The binder covered a patch of Burkholderiales lysozyme where helices meet a pair of strands, a surface that mixes hydrophobic side chains with several arginines. All structures and binding outcomes described here were computed from modelled complexes, and none was measured.

Target sequence: MATSAVHSNPNANLSLSNEARRSMRNQREGTIRGYYNDGHGSRGHCTYGIGILVHRGPCTAEELRRPLTSAQIEASFASAIREAERAVRNNVTHQQLTQAQFDALVSYAFNTGARGARETFQRVDRGDLQGAANTIMSNTYSRQHGRRVFMPGLVQRRREESAPFREAR

Starting binder: MVENMSKEELEEKREELDDELNFTFSRIIAKVYLGNSNITKEALEILRILEEAKEVAEEMKKRGIPVDGEIGKQLKQFIEVIQ

The two are predicted to dock like this:
């Protein structure tokens, strides 16, 4: 019986560091979803971002065209970070992460979504840190119209996100 | 054979080659930054893709089909990343 009896969430005490939060804030441009109807087509509820309710019932046409305010952008950013943090805690349950490793996975999941980070989570969770670093570093493209397009701007971000897993042996 | 391909097939082939090229760039980037110097396969794949893209582009030009510059643009961006 090990000294650290990990039951379900060994990383429950970790939250995104202030340094990582500031870095991700600078990278959030274009990732915040504007106004949309959440639900069944035009019958849903008017929302923005990752599902923040504006009011019950559909958005008006003007709302669908409306740009987000700074407050809405900030609320959406905070909500997206919390979602990424939960994804890391829920998917890495057999390994204790360092703060640097936790920050990297949150940054990666924020950018890729939890589904896009699934293989990386699996590799980290089974202790395959070099494989996780390779998976992160290999993801320097985006899909546009079903095609992979190399994104030079992601190279530095992936270097930073993979670094906490490269030195670990 | 490019001379037997329809306009739609030529355009689709260029998109497929562009997709393969961008993926190969990402693999080289990962290998280099992770200390893996064995990129011979990827280098040869780039050469194959560029040769095929040239063949398709020349056939399209011969037929008066517009050829976009996306492959050249992506190659330039990749070269800038690796110096």
């Amino acid at each position: 019986m090990a000294t650290s009896a990990v039951h379900s969430n060994p990383n429950a005490n970790l939250s995104l560091s202030n340094e990582a939060r500031r870095s991700m804030r600078n990278q959030r441009e274009g990732t915040i979803r504007g106004y949309y109807n959440d639900g069944h087509g035009s019958r849903g509820h008017c929302t923005y971002g990752i599902g923040i309710l504006v009011h019950r019932g559909p958005c008006t046409a003007e709302e669908l065209r409306r740009p987000l305010t700074s407050a809405q952008i900030e609320a959406s950013f905070a909500s997206a970070i919390r979602e990424a943090e939960r994804a890391v805690r829920n998917n890495v349950t057999h390994q204790q992460l360092t703060q640097a490793q936790f920050d990297a996975l949150v940054s990666y999941a924020f950018n890729t979504g939890a589904r896009g980070a699934r293989e990386t989570f699996q590799r980290v969770d089974r202790g395959d840190l070099q494989g996780a670093a390779n998976t992160i570093m290999s993801n320097t493209y985006s899909r546009q119209h079903g095609r992979r397009v190399f994104m030079p701007g992601l190279v530095q971000r992936r270097r930073e996100e993979s670094a906490p897993f490269r030195e670990a042996r | 054979m490019v001379e037997n391909m329809s306009k739609e097939e030529l355009e689709e082939k260029r998109e497929e080659l562009d997709d393969e090229l961008n993926f190969t760039f990402s693999r080289i980037i990962a290998k280099v930054y992770l200390g893996n110097s064995n990129i011979t396969k990827e280098a040869l794949e780039i050469l194959r893709i560029l040769e095929e893209a040239k063949e398709v582009a020349e056939e399209m030009k011969k037929r008066g089909i517009p050829v976009d510059g996306e492959i050249g643009k992506q190659l330039k961006q990749f070269i800038e990343v690796i110096q």

The binder's first helix ran from target Arg147 and Arg148, across Phe150, to the helical surface around Met137. Its third helix met target Phe150, Pro152 and Val155. Each mutant was made from, and compared with, the best design up to that point, called the baseline.

## Mutant 1: Ala30

Change: proline in place of binder Ala30. Predicted effect on the binder's hold on the target: tighter. Like alanine, proline rested against target Met137 and Ser138, but nearby contacts shifted. Binder Asp19, Ser26 and Ile29 gained packing with target Arg147, Tyr141 and Met137, respectively. Binder Phe23 left Tyr141, Ile29 left Val155, and Ser26 lost its hydrogen bond to target Thr140. Proline may have bent or reseated the first helix favorably. The swap was carried forward.

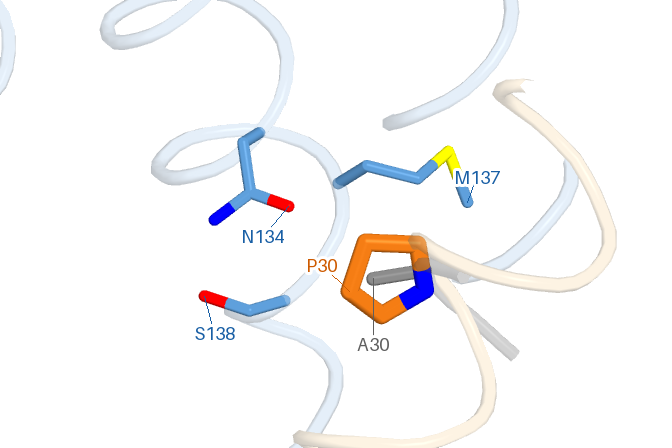
Proline (orange) in place of binder Ala30 (gray), with target Asn134, Met137 and Ser138 (blue). Here and below, any dashes link polar atoms that lie close in one sampled model; the discussion ignores those that don't recur across predictions.

## Mutant 2: Phe23

The binder bearing tryptophan in place of Phe23 was predicted to perform like the baseline. Both rings lay against target Arg148, and the larger one found no additional partner. The baseline was unchanged.

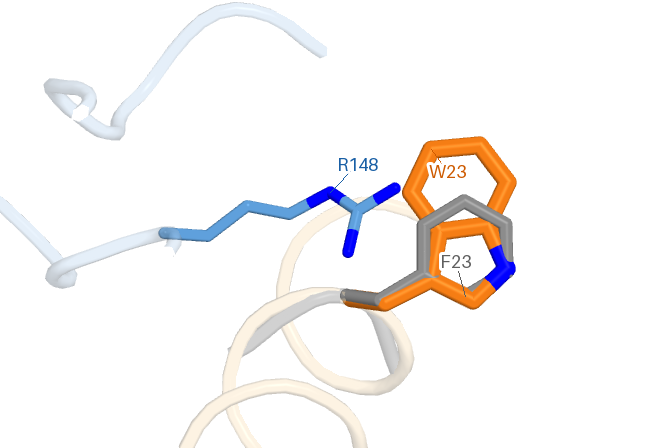
Tryptophan in place of binder Phe23, with target Arg148.

## Mutant 3: Ser37 and Gln74

With glutamate in place of Ser37 and leucine in place of Gln74, the modelled binder appeared to fall far short of the baseline. Ser37, in a loop, had made no lasting target contact, while Gln74, in the third helix, had grazed target Val149 and Phe150. The mutant could not be placed reliably, and those sparse contacts did not explain why.

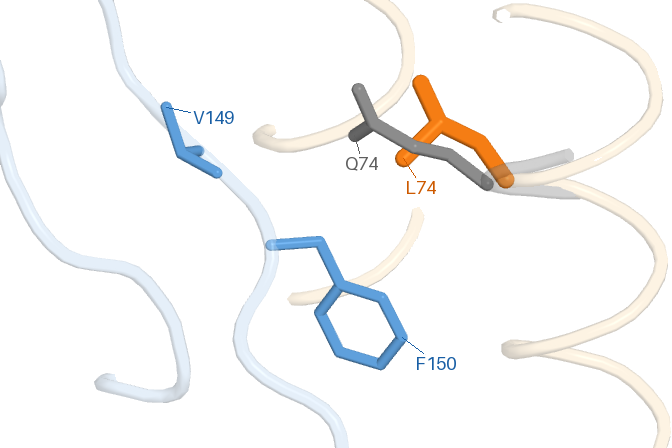
Leucine in place of binder Gln74, with target Val149 and Phe150.

## Mutant 4: Ile29

One would expect the binder with threonine in place of Ile29 to bind far more weakly than the baseline. Isoleucine had spanned target Met137, Thr140 and Phe150, and no dependable complex emerged without it. A smaller, polar side chain probably suited this largely hydrophobic spot poorly.

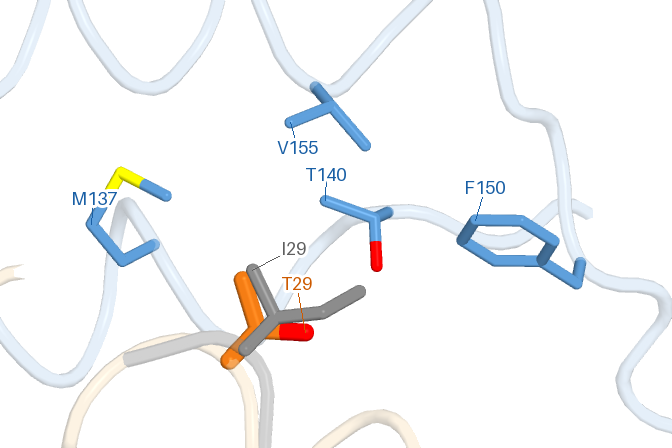
Threonine in place of binder Ile29, with target Met137, Thr140, Phe150 and Val155.

## Mutant 5: Ile29 and Leu34

Change: methionine in place of binder Ile29 and proline in place of Leu34. Predicted hold on the target: far looser. Both original residues had touched target Met137, with leucine also reaching Ala133, Asn134 and Arg166. The mutant's position was uncertain. Methionine's flexibility or a further proline in the helix could have been responsible.

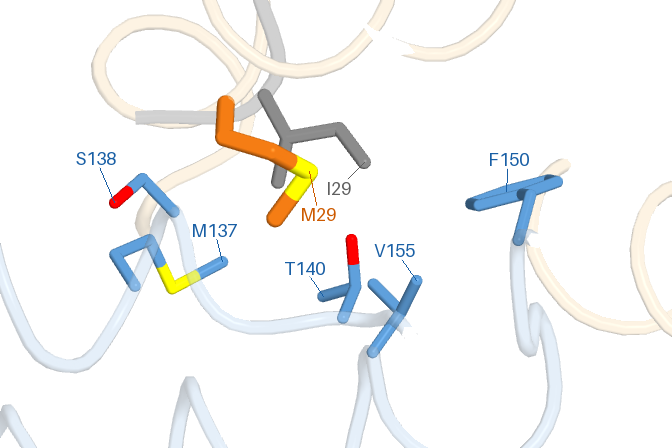
Methionine in place of binder Ile29, with target Met137, Thr140 and Phe150.

## Mutant 6: Asp19

The binder bearing alanine in place of Asp19 was predicted to underperform the baseline by a wide margin. Aspartate had leaned on target Arg147 and held Arg148 through a salt bridge and a hydrogen bond to its backbone. Alanine can form neither bond with its side chain, which may explain why no convincing complex was obtained.

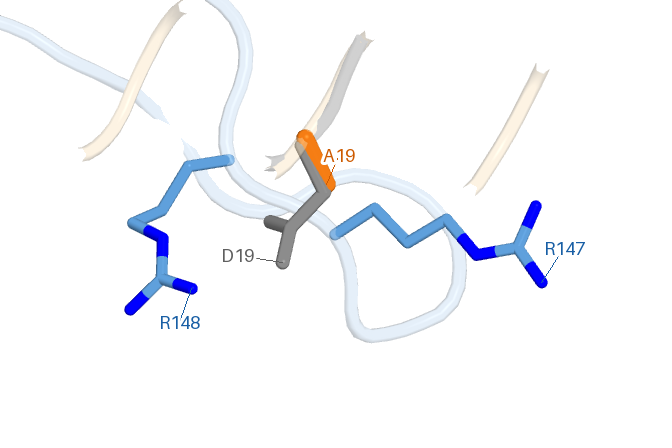
Alanine in place of binder Asp19, overlaid on the baseline pose, with target Arg147 and Arg148.

## Mutant 7: Asn22

With phenylalanine in place of Asn22, the binder appeared far weaker than the baseline in the computation. Asparagine had nestled against target Arg148, Val149 and Phe150, hydrogen bonding to the strand's backbone. The mutant had no well-defined placement, perhaps because the ring was too bulky for so close an approach.

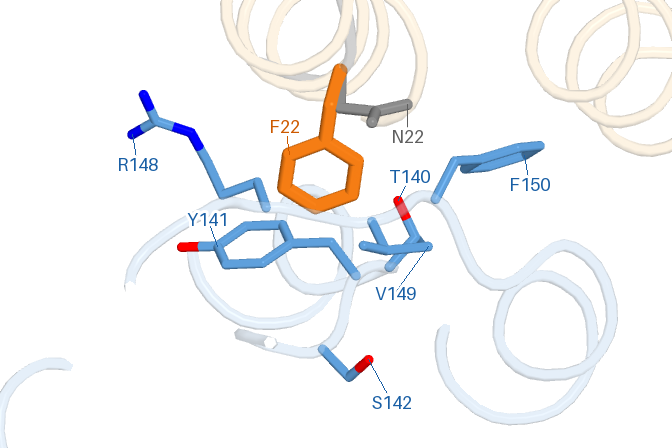
Phenylalanine in place of binder Asn22, overlaid on the baseline pose, with target Tyr141, Arg148, Val149 and Phe150.

## Mutant 8: Ile29

One would expect the binder with valine in place of Ile29 to bind more weakly than the baseline. Valine still reached target Met137 but lost Thr140 and Phe150. Since both side chains are branched and hydrophobic, isoleucine's extra carbon probably supplied the reach needed here.

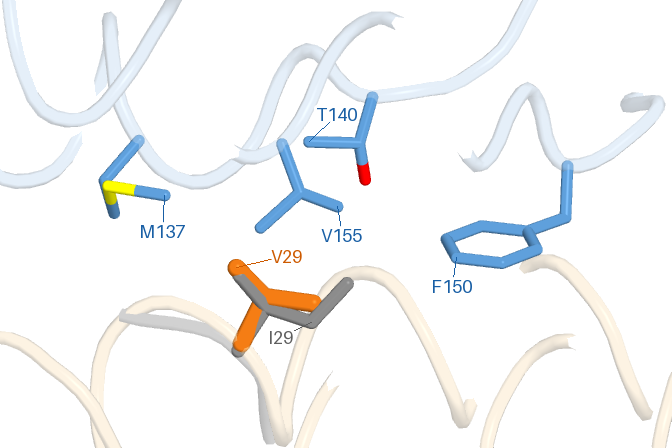
Valine in place of binder Ile29, with target Met137, Thr140, Phe150 and Val155.

## Mutant 9: Leu34

Change: alanine in place of binder Leu34. Predicted hold on the target: looser. Leucine had covered target Ala133, Asn134, Met137 and Arg166, whereas alanine only brushed Gln130 and Asn134. A methyl group seemed too small to bury this helical surface.

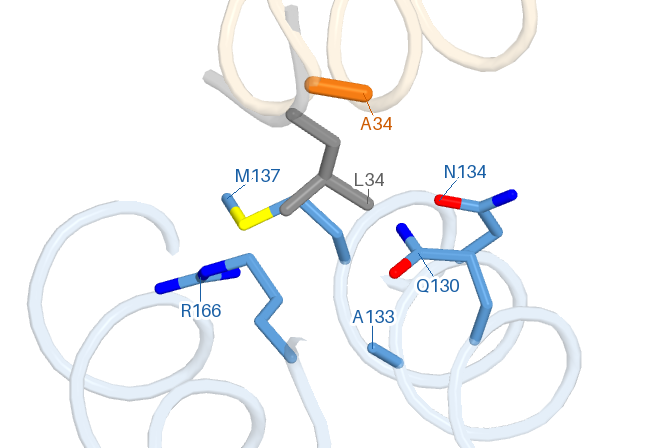
Alanine in place of binder Leu34, with target Gln130, Ala133, Asn134, Met137 and Arg166.

## Mutant 10: Gln74

The binder bearing isoleucine in place of Gln74 was predicted to perform far below the baseline. Glutamine had only skimmed target Val149 and Phe150, yet the mutant lacked a credible binding mode, as had the earlier one carrying leucine here. A polar residue may be preferred, although the contacts did not account for so large a loss.

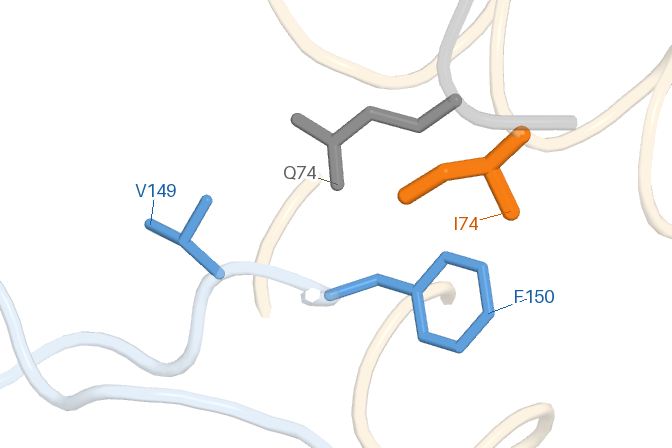
Isoleucine in place of binder Gln74, overlaid on the baseline pose, with target Val149 and Phe150.

## Mutant 11: Tyr33 and Leu34

With phenylalanine in place of both Tyr33 and Leu34, the modelled binder appeared to outbind the baseline. Position 33 retained target Met137, Val155 and Arg159, and position 34 retained Ala133, Asn134, Met137 and Arg166. Binder Ser26 also gained contact with target Ser138. The paired nonpolar rings may have fitted more closely around Met137, but neither swap could be credited alone. Both were carried forward.

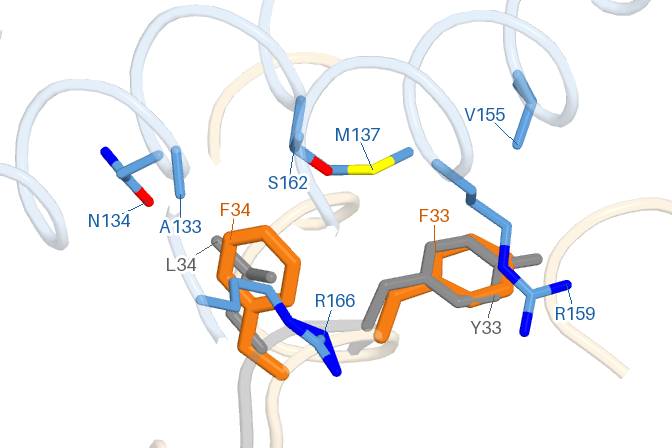
Phenylalanine in place of binder Tyr33 and Leu34, with target Ala133, Asn134, Met137, Val155, Arg159 and Arg166.

## Mutant 12: Ile29 and Phe34

One would expect the binder with glutamine in place of Ile29 and tryptophan in place of Phe34 to bind far more weakly than the baseline. Both original side chains had pressed against target Met137, and the new contacts could not be established. A polar amide in a hydrophobic site, an oversized ring, or both may have disrupted the fit.

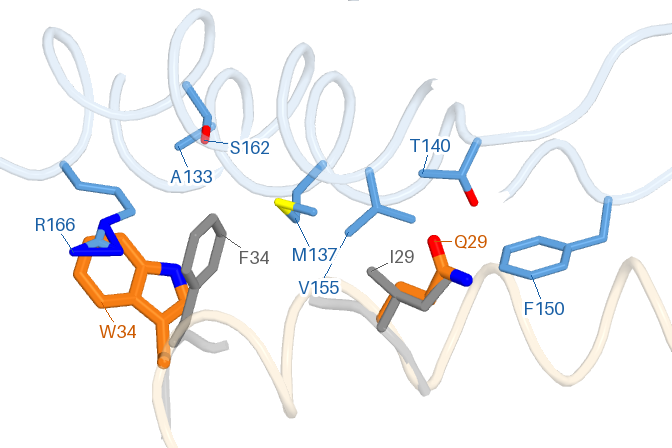
Glutamine in place of binder Ile29 and tryptophan in place of Phe34, overlaid on the baseline pose, with target Met137, Phe150 and Arg166.

## Mutant 13: Asn22

Change: valine in place of binder Asn22. Predicted hold on the target: tighter. Valine gave up the hydrogen bonds to the backbone of target Arg148 and Phe150 but still packed against both residues, and it exchanged Val149 for Tyr141. Compact hydrophobic packing apparently outweighed the lost bonds, consistent with size having been phenylalanine's drawback. The swap was carried forward.

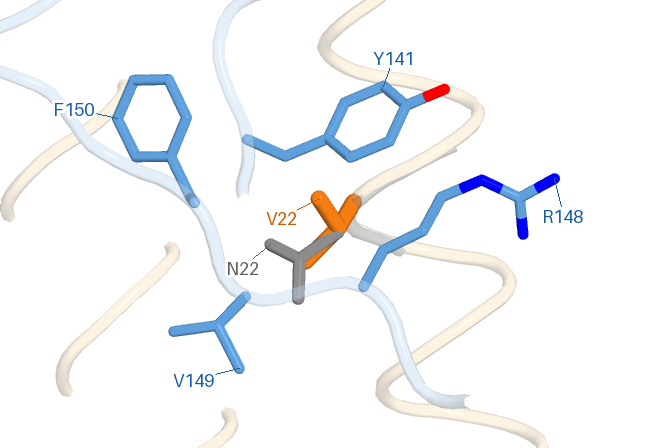
Valine in place of binder Asn22, with target Tyr141, Arg148, Val149 and Phe150.

## Mutant 14: Glu16 and Phe33

The binder bearing tryptophan in place of both Glu16 and Phe33 was predicted to underperform the baseline. Position 16 lost a glancing contact with target Arg147. Trp33 kept target Met137 and Arg159 but lost Val155, and binder Ser26 parted from target Ser138. The larger ring at 33 may have seated poorly, though removing a negative charge near an arginine could also have mattered.

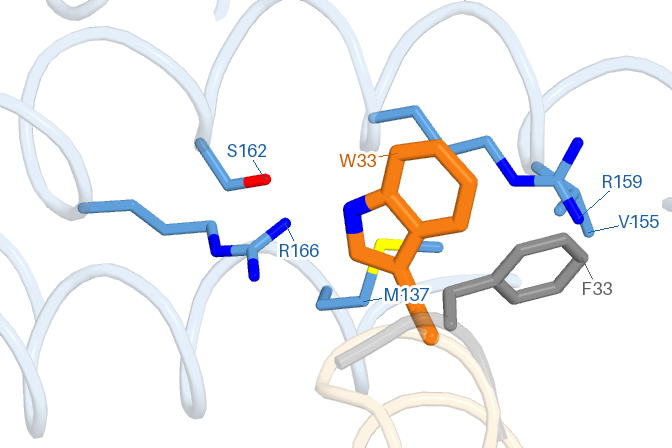
Tryptophan in place of binder Phe33, with target Met137, Val155 and Arg159.

## Mutant 15: Phe23 and Phe33

With serine in place of Phe23 and proline in place of Phe33, the modelled binder appeared much weaker than the baseline. Ser23 scarcely reached target Arg148, while Pro33 lost Val155 and only grazed Met137 and Arg159. Binder Asp19, Ser26 and Phe34 also lost some packing, despite new contacts from Ser26 and Pro30 to target Ser138 and Asn134. Loss of either ring, or helix distortion by proline, could have contributed.

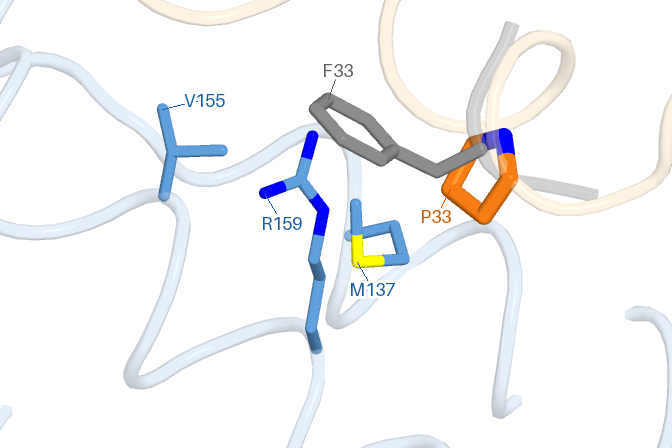
Proline in place of binder Phe33, with target Met137, Val155 and Arg159.

## Mutant 16: Asp19 and Ser26

One would expect the binder with proline in place of Asp19 and alanine in place of Ser26 to bind far more weakly than the baseline. Aspartate had engaged target Arg147 and Arg148, and serine had touched Ser138 and Tyr141. No trustworthy arrangement was found for the mutant. Losing the salt bridge was again a plausible cause, although helix strain or the swap at 26 may have added to it.

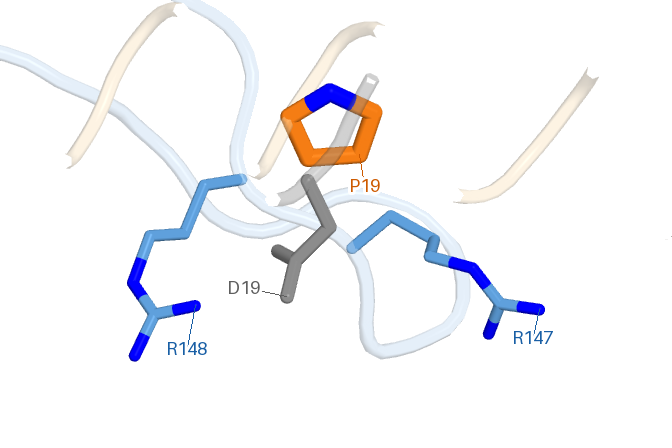
Proline in place of binder Asp19, overlaid on the baseline pose, with target Arg147 and Arg148.

## Mutant 17: Phe78

Change: aspartate in place of binder Phe78. Predicted hold on the target: far looser. This third-helix ring had rested on target Phe150, and the mutant's orientation was left unresolved. A short, charged side chain was probably a poor partner for that aromatic surface.

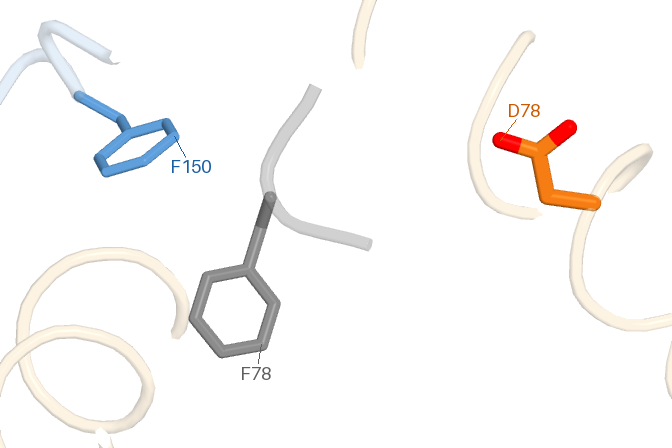
Aspartate in place of binder Phe78, overlaid on the baseline pose, with target Phe150.

## The resulting design

The best design overall was mutant 13, which carried Val22, Pro30, Phe33 and Phe34. Its interface was modelled with confidence, and it was predicted to bind far better than the starting binder.

Final sequence: MVENMSKEELEEKREELDDELVFTFSRIIPKVFFGNSNITKEALEILRILEEAKEVAEEMKKRGIPVDGEIGKQLKQFIEVIQ

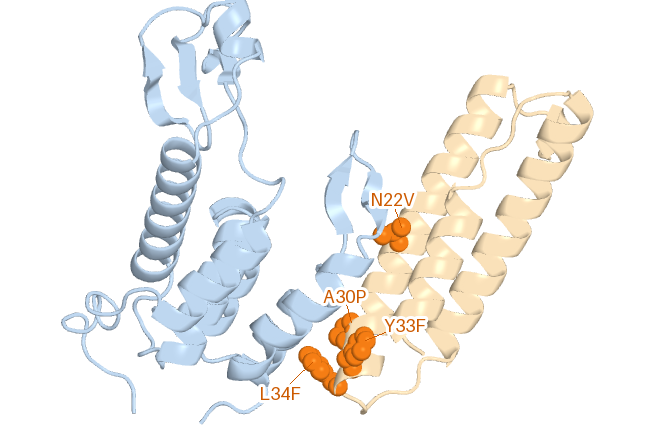
The final complex, with the target in pale blue, the binder in pale orange and side chains that differ from the start as orange spheres.

Along the target's strands, the predictions favored a binder with aspartate at 19 to pair with target Arg148, a compact valine at 22, and phenylalanine at 78 against target Phe150. Either phenylalanine or tryptophan served at 23. Around target Met137, they favored isoleucine at 29, long enough to reach Phe150 as well, followed by proline at 30 and phenylalanines together at 33 and 34.

The predictions argued against removing the binder's charge at 19, adding a bulky ring at 22, using shorter or polar residues at 29, shrinking 34, or placing an aliphatic residue at 74 or an acid at 78. Proline at 19, 33 or 34 and tryptophan at 33 or 34 also looked unfavorable, although each was tested only alongside another swap.